Q: What is the target, and where is the site?

A: It is a DUF3168 domain-containing protein from Streptosporangiaceae, possibly one domain of a longer chain. The site spans several strands and their neighbouring loops. Every structure and binding effect described here is computed, not measured.

Q: The target sequence is: MSALWPVQQAIHAKVHPAAQAATSGPLAEVSGLWDEPPEGSTVPYLTFGEITETPMDDHTSRGYEVIVIINAWSDYTGNRQASLIIAEVVALLHRQPLDIDGWDLISIAHKADGVRKTSGNQSPNRRQAQARFRVWVTQPRQN

The starting minibinder is: QSSASSIDEEDIREIRRFIKRLRRRFERANERGGRGGHAAYYDIEWLEEALDNIEQRMKRREEQQQ

Predicted structure:
Amino acid sequence: MSALWPVQQAIHAKVHPAAQAATSGPLAEVSGLWDEPPEGSTVPYLTFGEITETPMDDHTSRGYEVIVIINAWSDYTGNRQASLIIAEVVALLHRQPLDIDGWDLISIAHKADGVRKTSGNQSPNRRQAQARFRVWVTQPRQN
Amino acid sequence: QSSASSIDEEDIREIRRFIKRLRRRFERANERGGRGGHAAYYDIEWLEEALDNIEQRMKRREEQQQ
């Protein structure tokens, strides 16, 4: 049984409403966390990047390590907006509780981040801030 | 530079906290005569043994680096 979708959904359920409810600070301008942003979406917004799953425990195959990438996109001139947005996402998730349907959370931890300029002719200031989270999950043995 | 997937001391503490939570759930279920108490107990013991072995290896490495 895979934890890929339950983990993605749990992170979405925590981050997306927080961005929509924010009235101040870096998340206030963020429209949401998207798998695929709606057509015509304007930055800033968050997207899921690559999500991978690896068995964590060789004895029982009941535990998984799930690596989740989250991107923050921004057109602010410089790294500041994207960096502050990703810092808020880290604060929401790093070693915090997470309700993962059908699984017990062992932990979620922020393991790496970075910001880069990804500009082109139509987005001269575009920044991508990226955070990598490691999620360890397990489920009770059934039968 | 270490890999981003390396285990640090905070990771170990979180695993221990998780094991503690499972043990409390097992003990409460066992007090009520629940079905899951016995099976969950074996899972907890296995996890504790694995964690102790990891901690001993880390401790030996630290001592050898002095």

How is the favourability of binding affected by replacing the binder's Ile7 with Val, Glu10 with Arg and Asp11 with Glu?

A: It is predicted to go down. Position 7 lies in the binder's opening loop, and the other two in its first helix. Neither this mutant nor the start has a reliable placement on the target, so contacts cannot explain the difference. The start remains the baseline, the design each mutant is compared with.

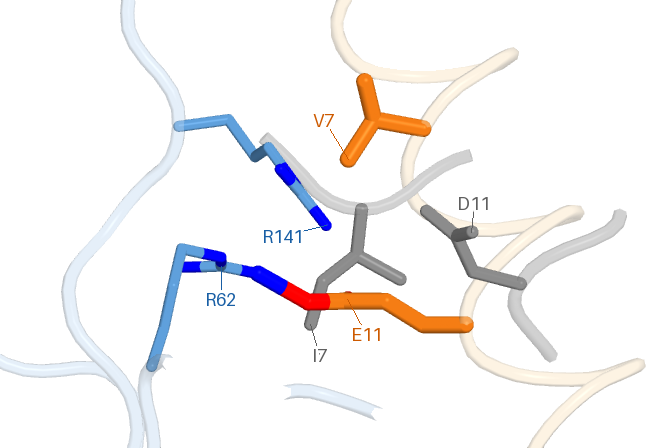
Ile7 to Val and Asp11 to Glu near target Arg62 and Arg141, with old side chains gray, new ones orange and target residues blue. In every panel, a dashed line is a polar contact in that particular model; the text goes by what most predictions agree on, which may be fewer bonds.

Q: How does a mutant with Glu10 to Ala, Phe26 to Met and Ala50 to Leu compare in affinity?

A: It is predicted to fall short of the baseline. The replacements span both helices, but the placement is still uncertain and none can be singled out.

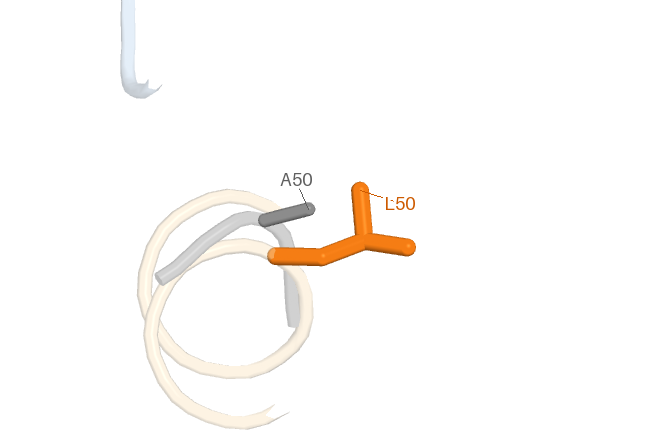
Ala50 to Leu, with no target residue close enough to draw.

Q: With Gln1 to Ser and Trp46 to Phe, does the binder keep, gain or lose binding?

A: It is likely to gain binding, and a credible pose now appears. Phe46, in the second helix, rests against target His59, while Ser1 makes no lasting contact. The smaller ring may fit more easily, though the two replacements are not separated. Both enter the baseline.

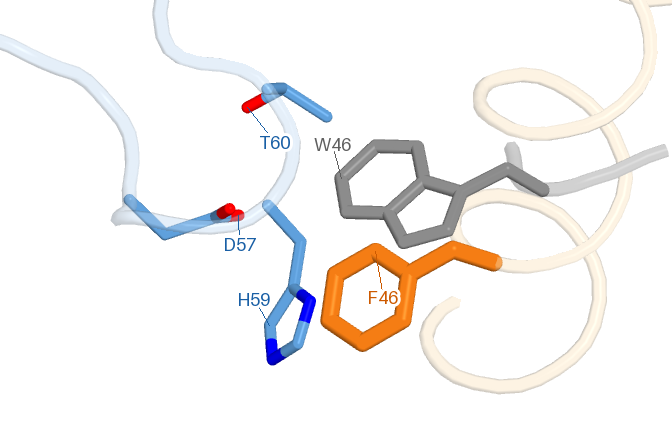
Trp46 to Phe beside target Asp57, His59 and Thr60.

Q: Does Glu14 to Tyr give the target a stronger partner?

A: No, a far weaker one is predicted, with no dependable pose. In the baseline, this first-helix glutamate lies against target Arg95 and Ser107, forming a salt bridge with the former and a hydrogen bond with the latter. Tyrosine removes the charge and adds bulk, and either could spoil that fit.

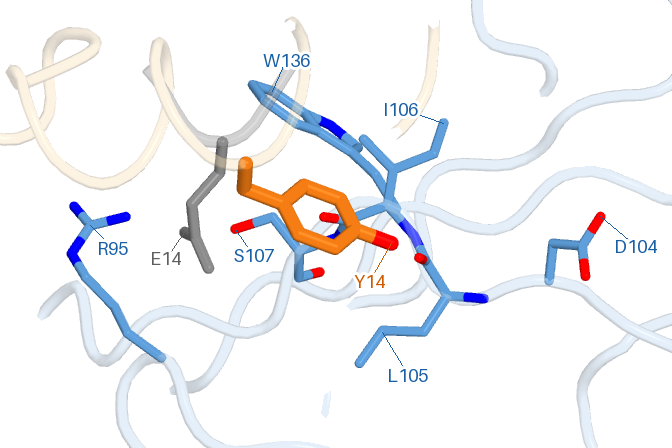
Glu14 to Tyr among target Arg95, Ile106 and Ser107.

Q: Would you expect Ile7 to Tyr with Asp11 to Glu to help engagement?

A: No, it should hinder engagement severely, and the pose becomes uncertain. Both original residues touch target Trp136, and Asp11 forms salt bridges with target Arg95, Lys111 and Arg134. Glutamate keeps the charge but may reach too far for that cluster; alternatively, tyrosine may crowd the loop.

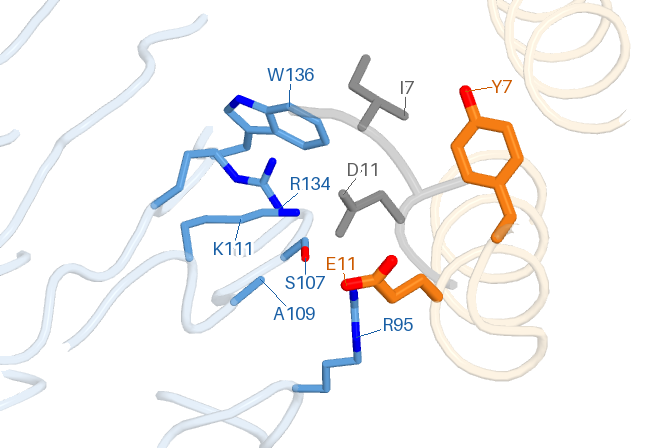
Ile7 to Tyr and Asp11 to Glu near target Arg95, Lys111, Arg134 and Trp136.

Q: Do Ile15 to Leu and Phe18 to Val impair binding?

A: Yes, predicted binding is badly impaired, leaving no trustworthy placement. In the baseline's first helix, Ile15 meets target Trp136, and Phe18 covers target Asp104, Leu105, Ile106 and Thr138. Both replacements stay hydrophobic, which suggests that shape matters here, without showing which is at fault.

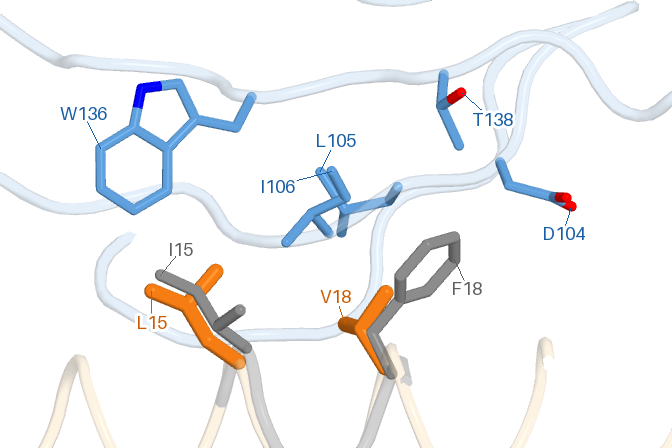
Ile15 to Leu and Phe18 to Val beside target Leu105, Ile106 and Trp136.

Q: What do Asp43 to Gln and Glu49 to Arg do to the favourability of binding?

A: It goes up in the predictions. Asp43, in the second helix, pairs with target Arg62 and Arg141. As the pose shifts, Gln43 instead hydrogen-bonds to target Asp104 and Thr138 and lies against Gln139 and Pro140. A neutral amide plausibly suits a spot beside an aspartate better than another acid does.

Position 49 goes from no stable contact to grazing target Asp57, His59 and Thr60. The binder's Ala39 also reaches target Pro140, and Phe46 reaches target Met56 and Arg62. Both replacements are carried forward and share the credit.

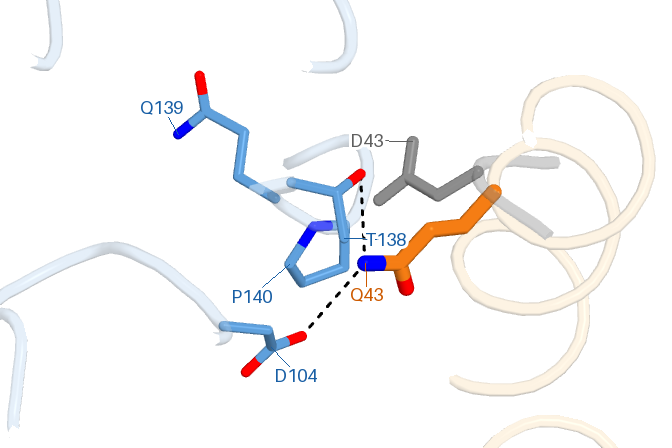
Asp43 to Gln with target Asp104, Thr138, Gln139 and Pro140.

Q: How does Asp8 to Tyr with Asp11 to Val compare with this baseline?

A: Its predicted affinity falls far short, and no clear pose survives. Asp8, in the opening loop, pairs with target Arg95, the same arginine that Asp11 engages along with Lys111 and Arg134. Removing both acids probably leaves this positive patch poorly matched.

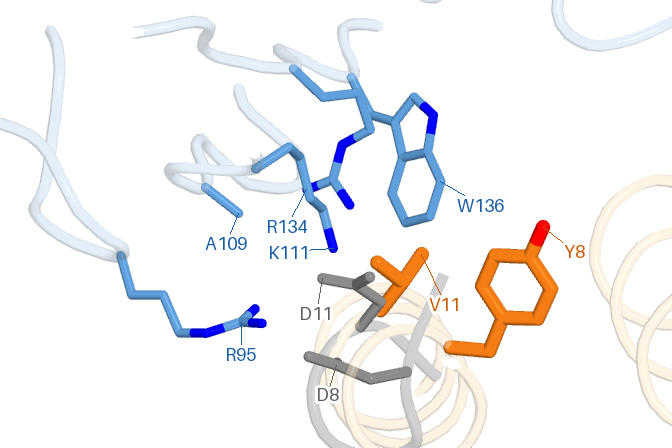
Asp8 to Tyr and Asp11 to Val near target Arg95, Lys111 and Arg134.

Q: Does Ala50 to Leu on its own keep, gain or lose binding?

A: It is likely to keep it at about the same level. Alanine, in the second helix, only brushes target Met56, whereas leucine packs against it. The added hydrophobic contact brings no evident benefit, and the baseline retains alanine.

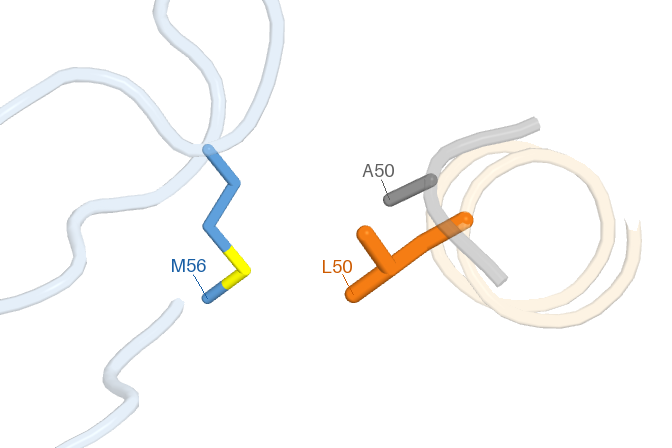
Ala50 to Leu next to target Met56.

Q: Does Phe18 to Ala make a stronger partner?

A: Yes, a stronger one is predicted. Of the ring's target contacts, alanine keeps only Ile106. However, the binder's Arg21 now hydrogen-bonds to the backbone of target Leu105, Leu47 reaches target Ile106, and Phe46 trades target Thr60 for Thr138.

Removing the ring may let the helices settle closer. The earlier loss with Val18 may therefore reflect valine's branched shape or the accompanying Leu15. Ala18 joins the baseline.

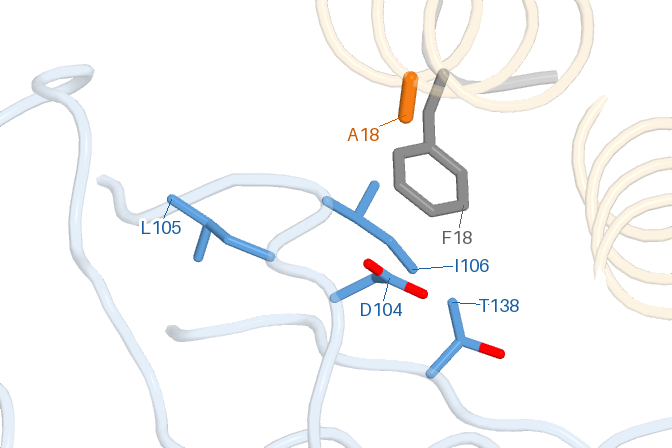
Phe18 to Ala beside target Asp104, Leu105, Ile106 and Thr138.

Q: Should Ile12 to Ala with Tyr42 to Gly help the binder engage?

A: No, it should hinder engagement. Neither original residue has a steady hold on the target. Gly42 gains a backbone hydrogen bond to target Thr60, and Glu10 a salt bridge to target Arg95, but Ile7 leaves target Trp136 and Asp8 leaves Arg95. Glycine tends to destabilise helices and alanine removes packing, so the cost may lie within the binder.

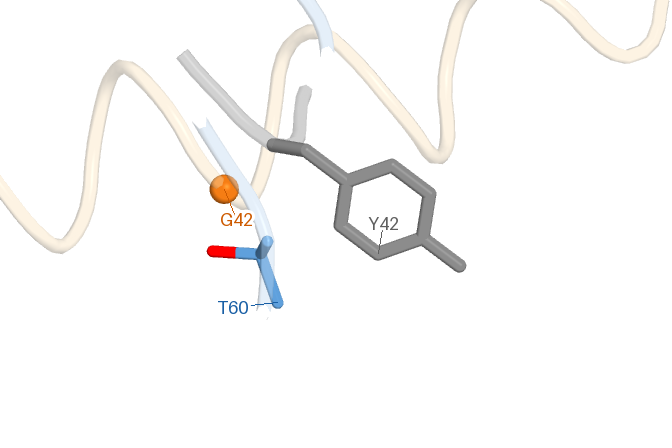
Tyr42 to Gly near target Thr60.

Q: Does Ser2 to Leu impair binding?

A: No, predicted binding is left about as it is. Serine, in the opening loop, skims target Arg132. Leucine settles on target Met56 and Trp136, and Asp8 gains a salt bridge to target Lys111. These contacts yield no clear advantage, so the baseline stands.

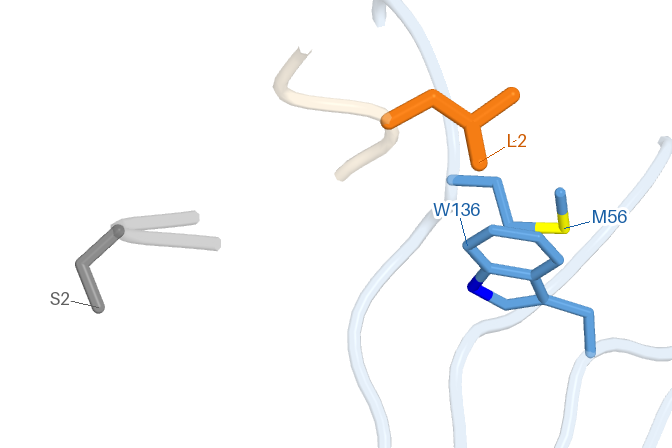
Ser2 to Leu with target Met56 and Trp136.

Q: How do Ala39 to Glu and Leu47 to Val affect the favourability of binding?

A: It is expected to go down. Both sit in the second helix. Position 39 moves from target Pro140 to Arg141, touching the arginine without forming a salt bridge, while position 47 stays on target Ile106. Losing the proline contact may matter, but the cause is not isolated.

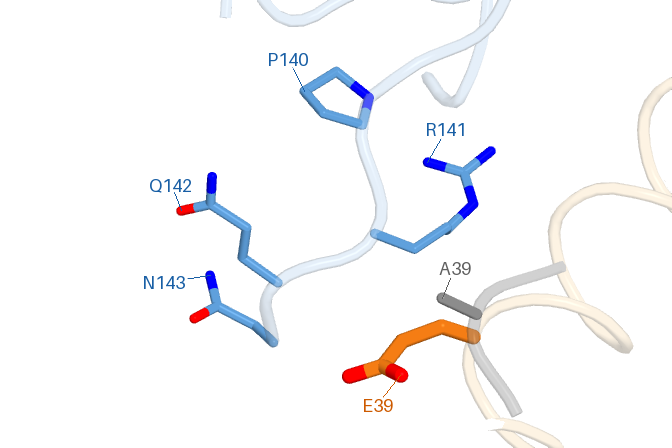
Ala39 to Glu near target Pro140 and Arg141.

Q: How does a mutant with Ser2 to Phe, Ala39 to Gln and Leu47 to Val compare?

A: It is predicted to outperform the baseline. Phe2 spreads across target Met56, Arg134 and Trp136, a surface suited to a flat ring. Gln39 keeps target Pro140 and hydrogen-bonds to the backbone of Arg141. Val47 touches target Trp136 as well as Ile106.

Elsewhere, Glu14 gains hydrogen bonds to target Ser107 and the Ile108 backbone, and Ile15 reaches target Ile106, while Ile7 and Asp11 leave target Trp136. Val47 also appears in the preceding mutant, so its own effect is unclear. All three are carried forward.

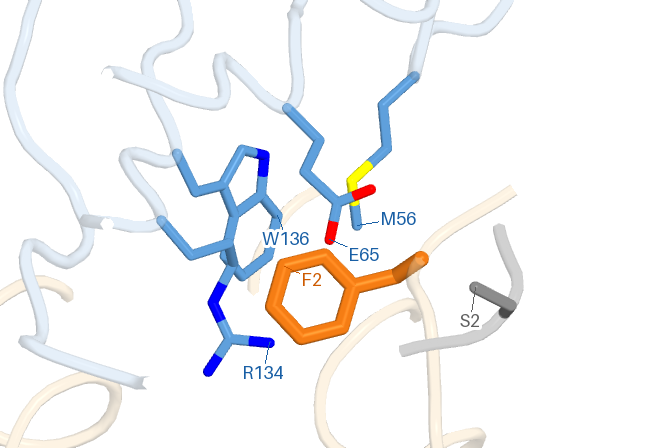
Ser2 to Phe among target Met56, Arg134 and Trp136.

Q: With Ser3 to Arg and Ile7 to Glu, is binding kept, gained or lost?

A: Much of it is likely to be lost. Position 3 stays off the target. Position 7 exchanges a glancing contact with target Arg134 for a salt bridge to Arg95, but the pose shifts and Phe2 loses target Met56, Arg134 and Trp136. The new charges may pull the loop out of place.

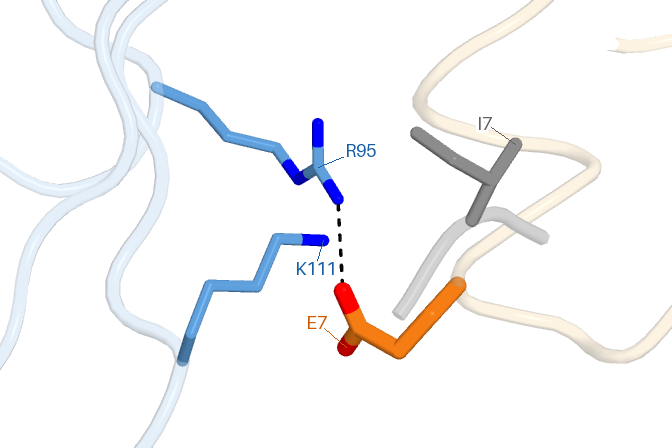
Ile7 to Glu near target Arg95 and Lys111.

Q: Do Glu10 to Gln and Glu14 to Arg make a stronger partner?

A: No, a much weaker one is predicted, without a reliable pose. Both glutamates lie against target Arg95, and Glu14 supplies a salt bridge and its hydrogen bonds along the strand. Arginine there would face a like charge. Together with the tyrosine result, this suggests position 14 needs its acid.

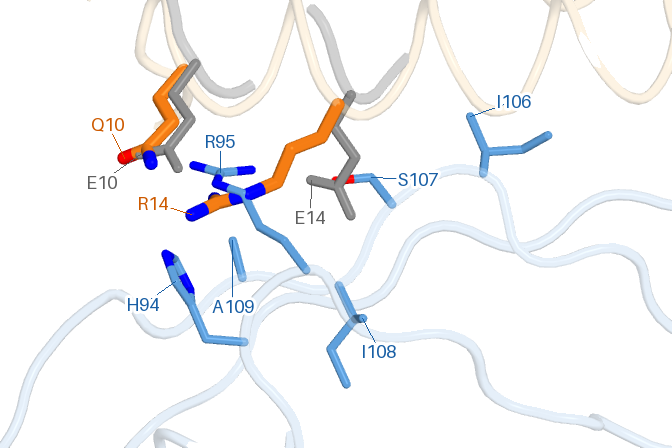
Glu10 to Gln and Glu14 to Arg near target Arg95, Ser107 and Ile108.

Q: Would you expect the binder's Ile54 to Val to help?

A: No, it should hinder engagement greatly. Neither side chain at this second-helix position has a lasting target contact, so the explanation is indirect at best. Phe2 loses target Arg134, Glu14 the target Ile108 backbone, and Leu22 target Asp104. Isoleucine may support the packing between the binder's helices.

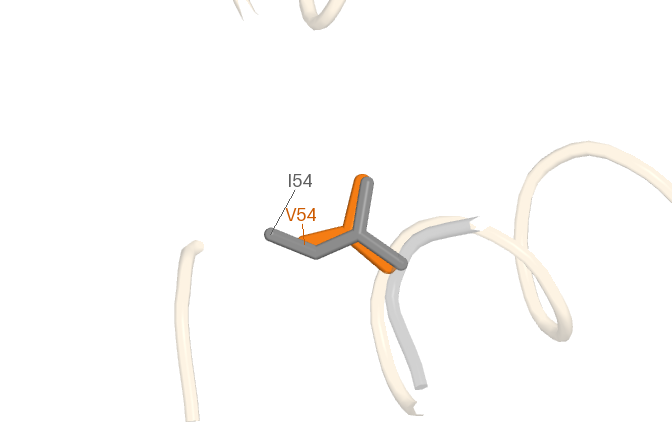
Ile54 to Val, with no target residue near enough to draw.

Q: Does Ala50 to Leu impair binding in the present baseline?

A: Yes, predicted binding is impaired. Ala50 now sits against target Trp136, whereas leucine meets target Met56. Although Arg49 gains a hydrogen bond to target Thr60, Phe2 loses target Arg134, Glu14 its bond to the target Ile108 backbone, and Gln43 its bond to target Thr138. Leucine is tolerated in the earlier setting, so Phe2 and Val47 may have left it less room.

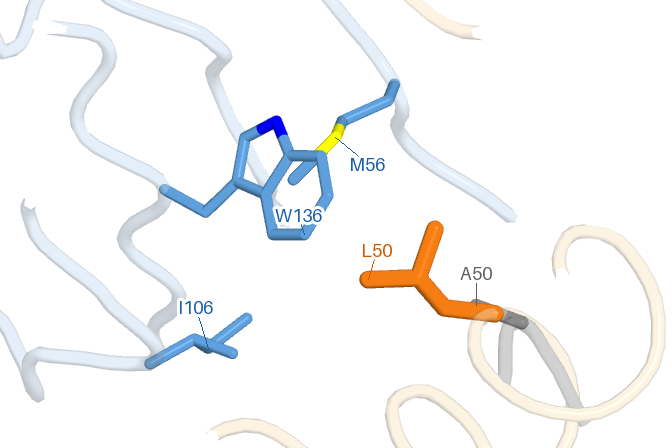
Ala50 to Leu among target Met56, Ile106 and Trp136.

Q: Which design comes out best overall?

A: The baseline carrying Ser1, Phe2, Ala18, Gln39, Gln43, Phe46, Val47 and Arg49. It is predicted to bind far better than the start, with a confidently modelled interface.

Its sequence is: SFSASSIDEEDIREIRRAIKRLRRRFERANERGGRGGHQAYYQIEFVERALDNIEQRMKRREEQQQ

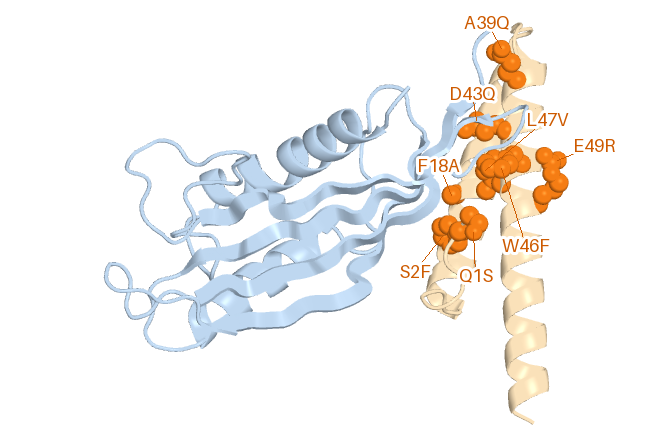
The whole final complex, with the target pale blue, the binder pale orange and side chains that differ from the start as orange spheres.

Q: What does this target want from a binder?

A: The predictions favour acids facing its Arg95, Lys111 and Arg134, supplied by the binder's Asp8, Asp11 and Glu14. Around target Met56, Ile106 and Trp136, they favour closely fitted hydrophobic residues: an aromatic Phe2, branched Ile15 and Val47, and small Ala18 and Ala50.

Toward target Thr138 through Arg141, they favour the neutral hydrogen-bonding side chains of Gln39 and Gln43, with Phe46 against the target's loop at Asp57 and Asp58. At the edges, the binder's Arg25 and Arg49 pair with target Asp104 and Asp58, respectively. Several of these choices arrive in groups, so their individual worth is uncertain.

The predictions argue against replacing Glu14, altering the other acids of that patch, adding bulk at 18 or 50, or putting new charges at 3 and 7 together. They also favour preserving the binder's Ile54, which appears to matter even without touching the target.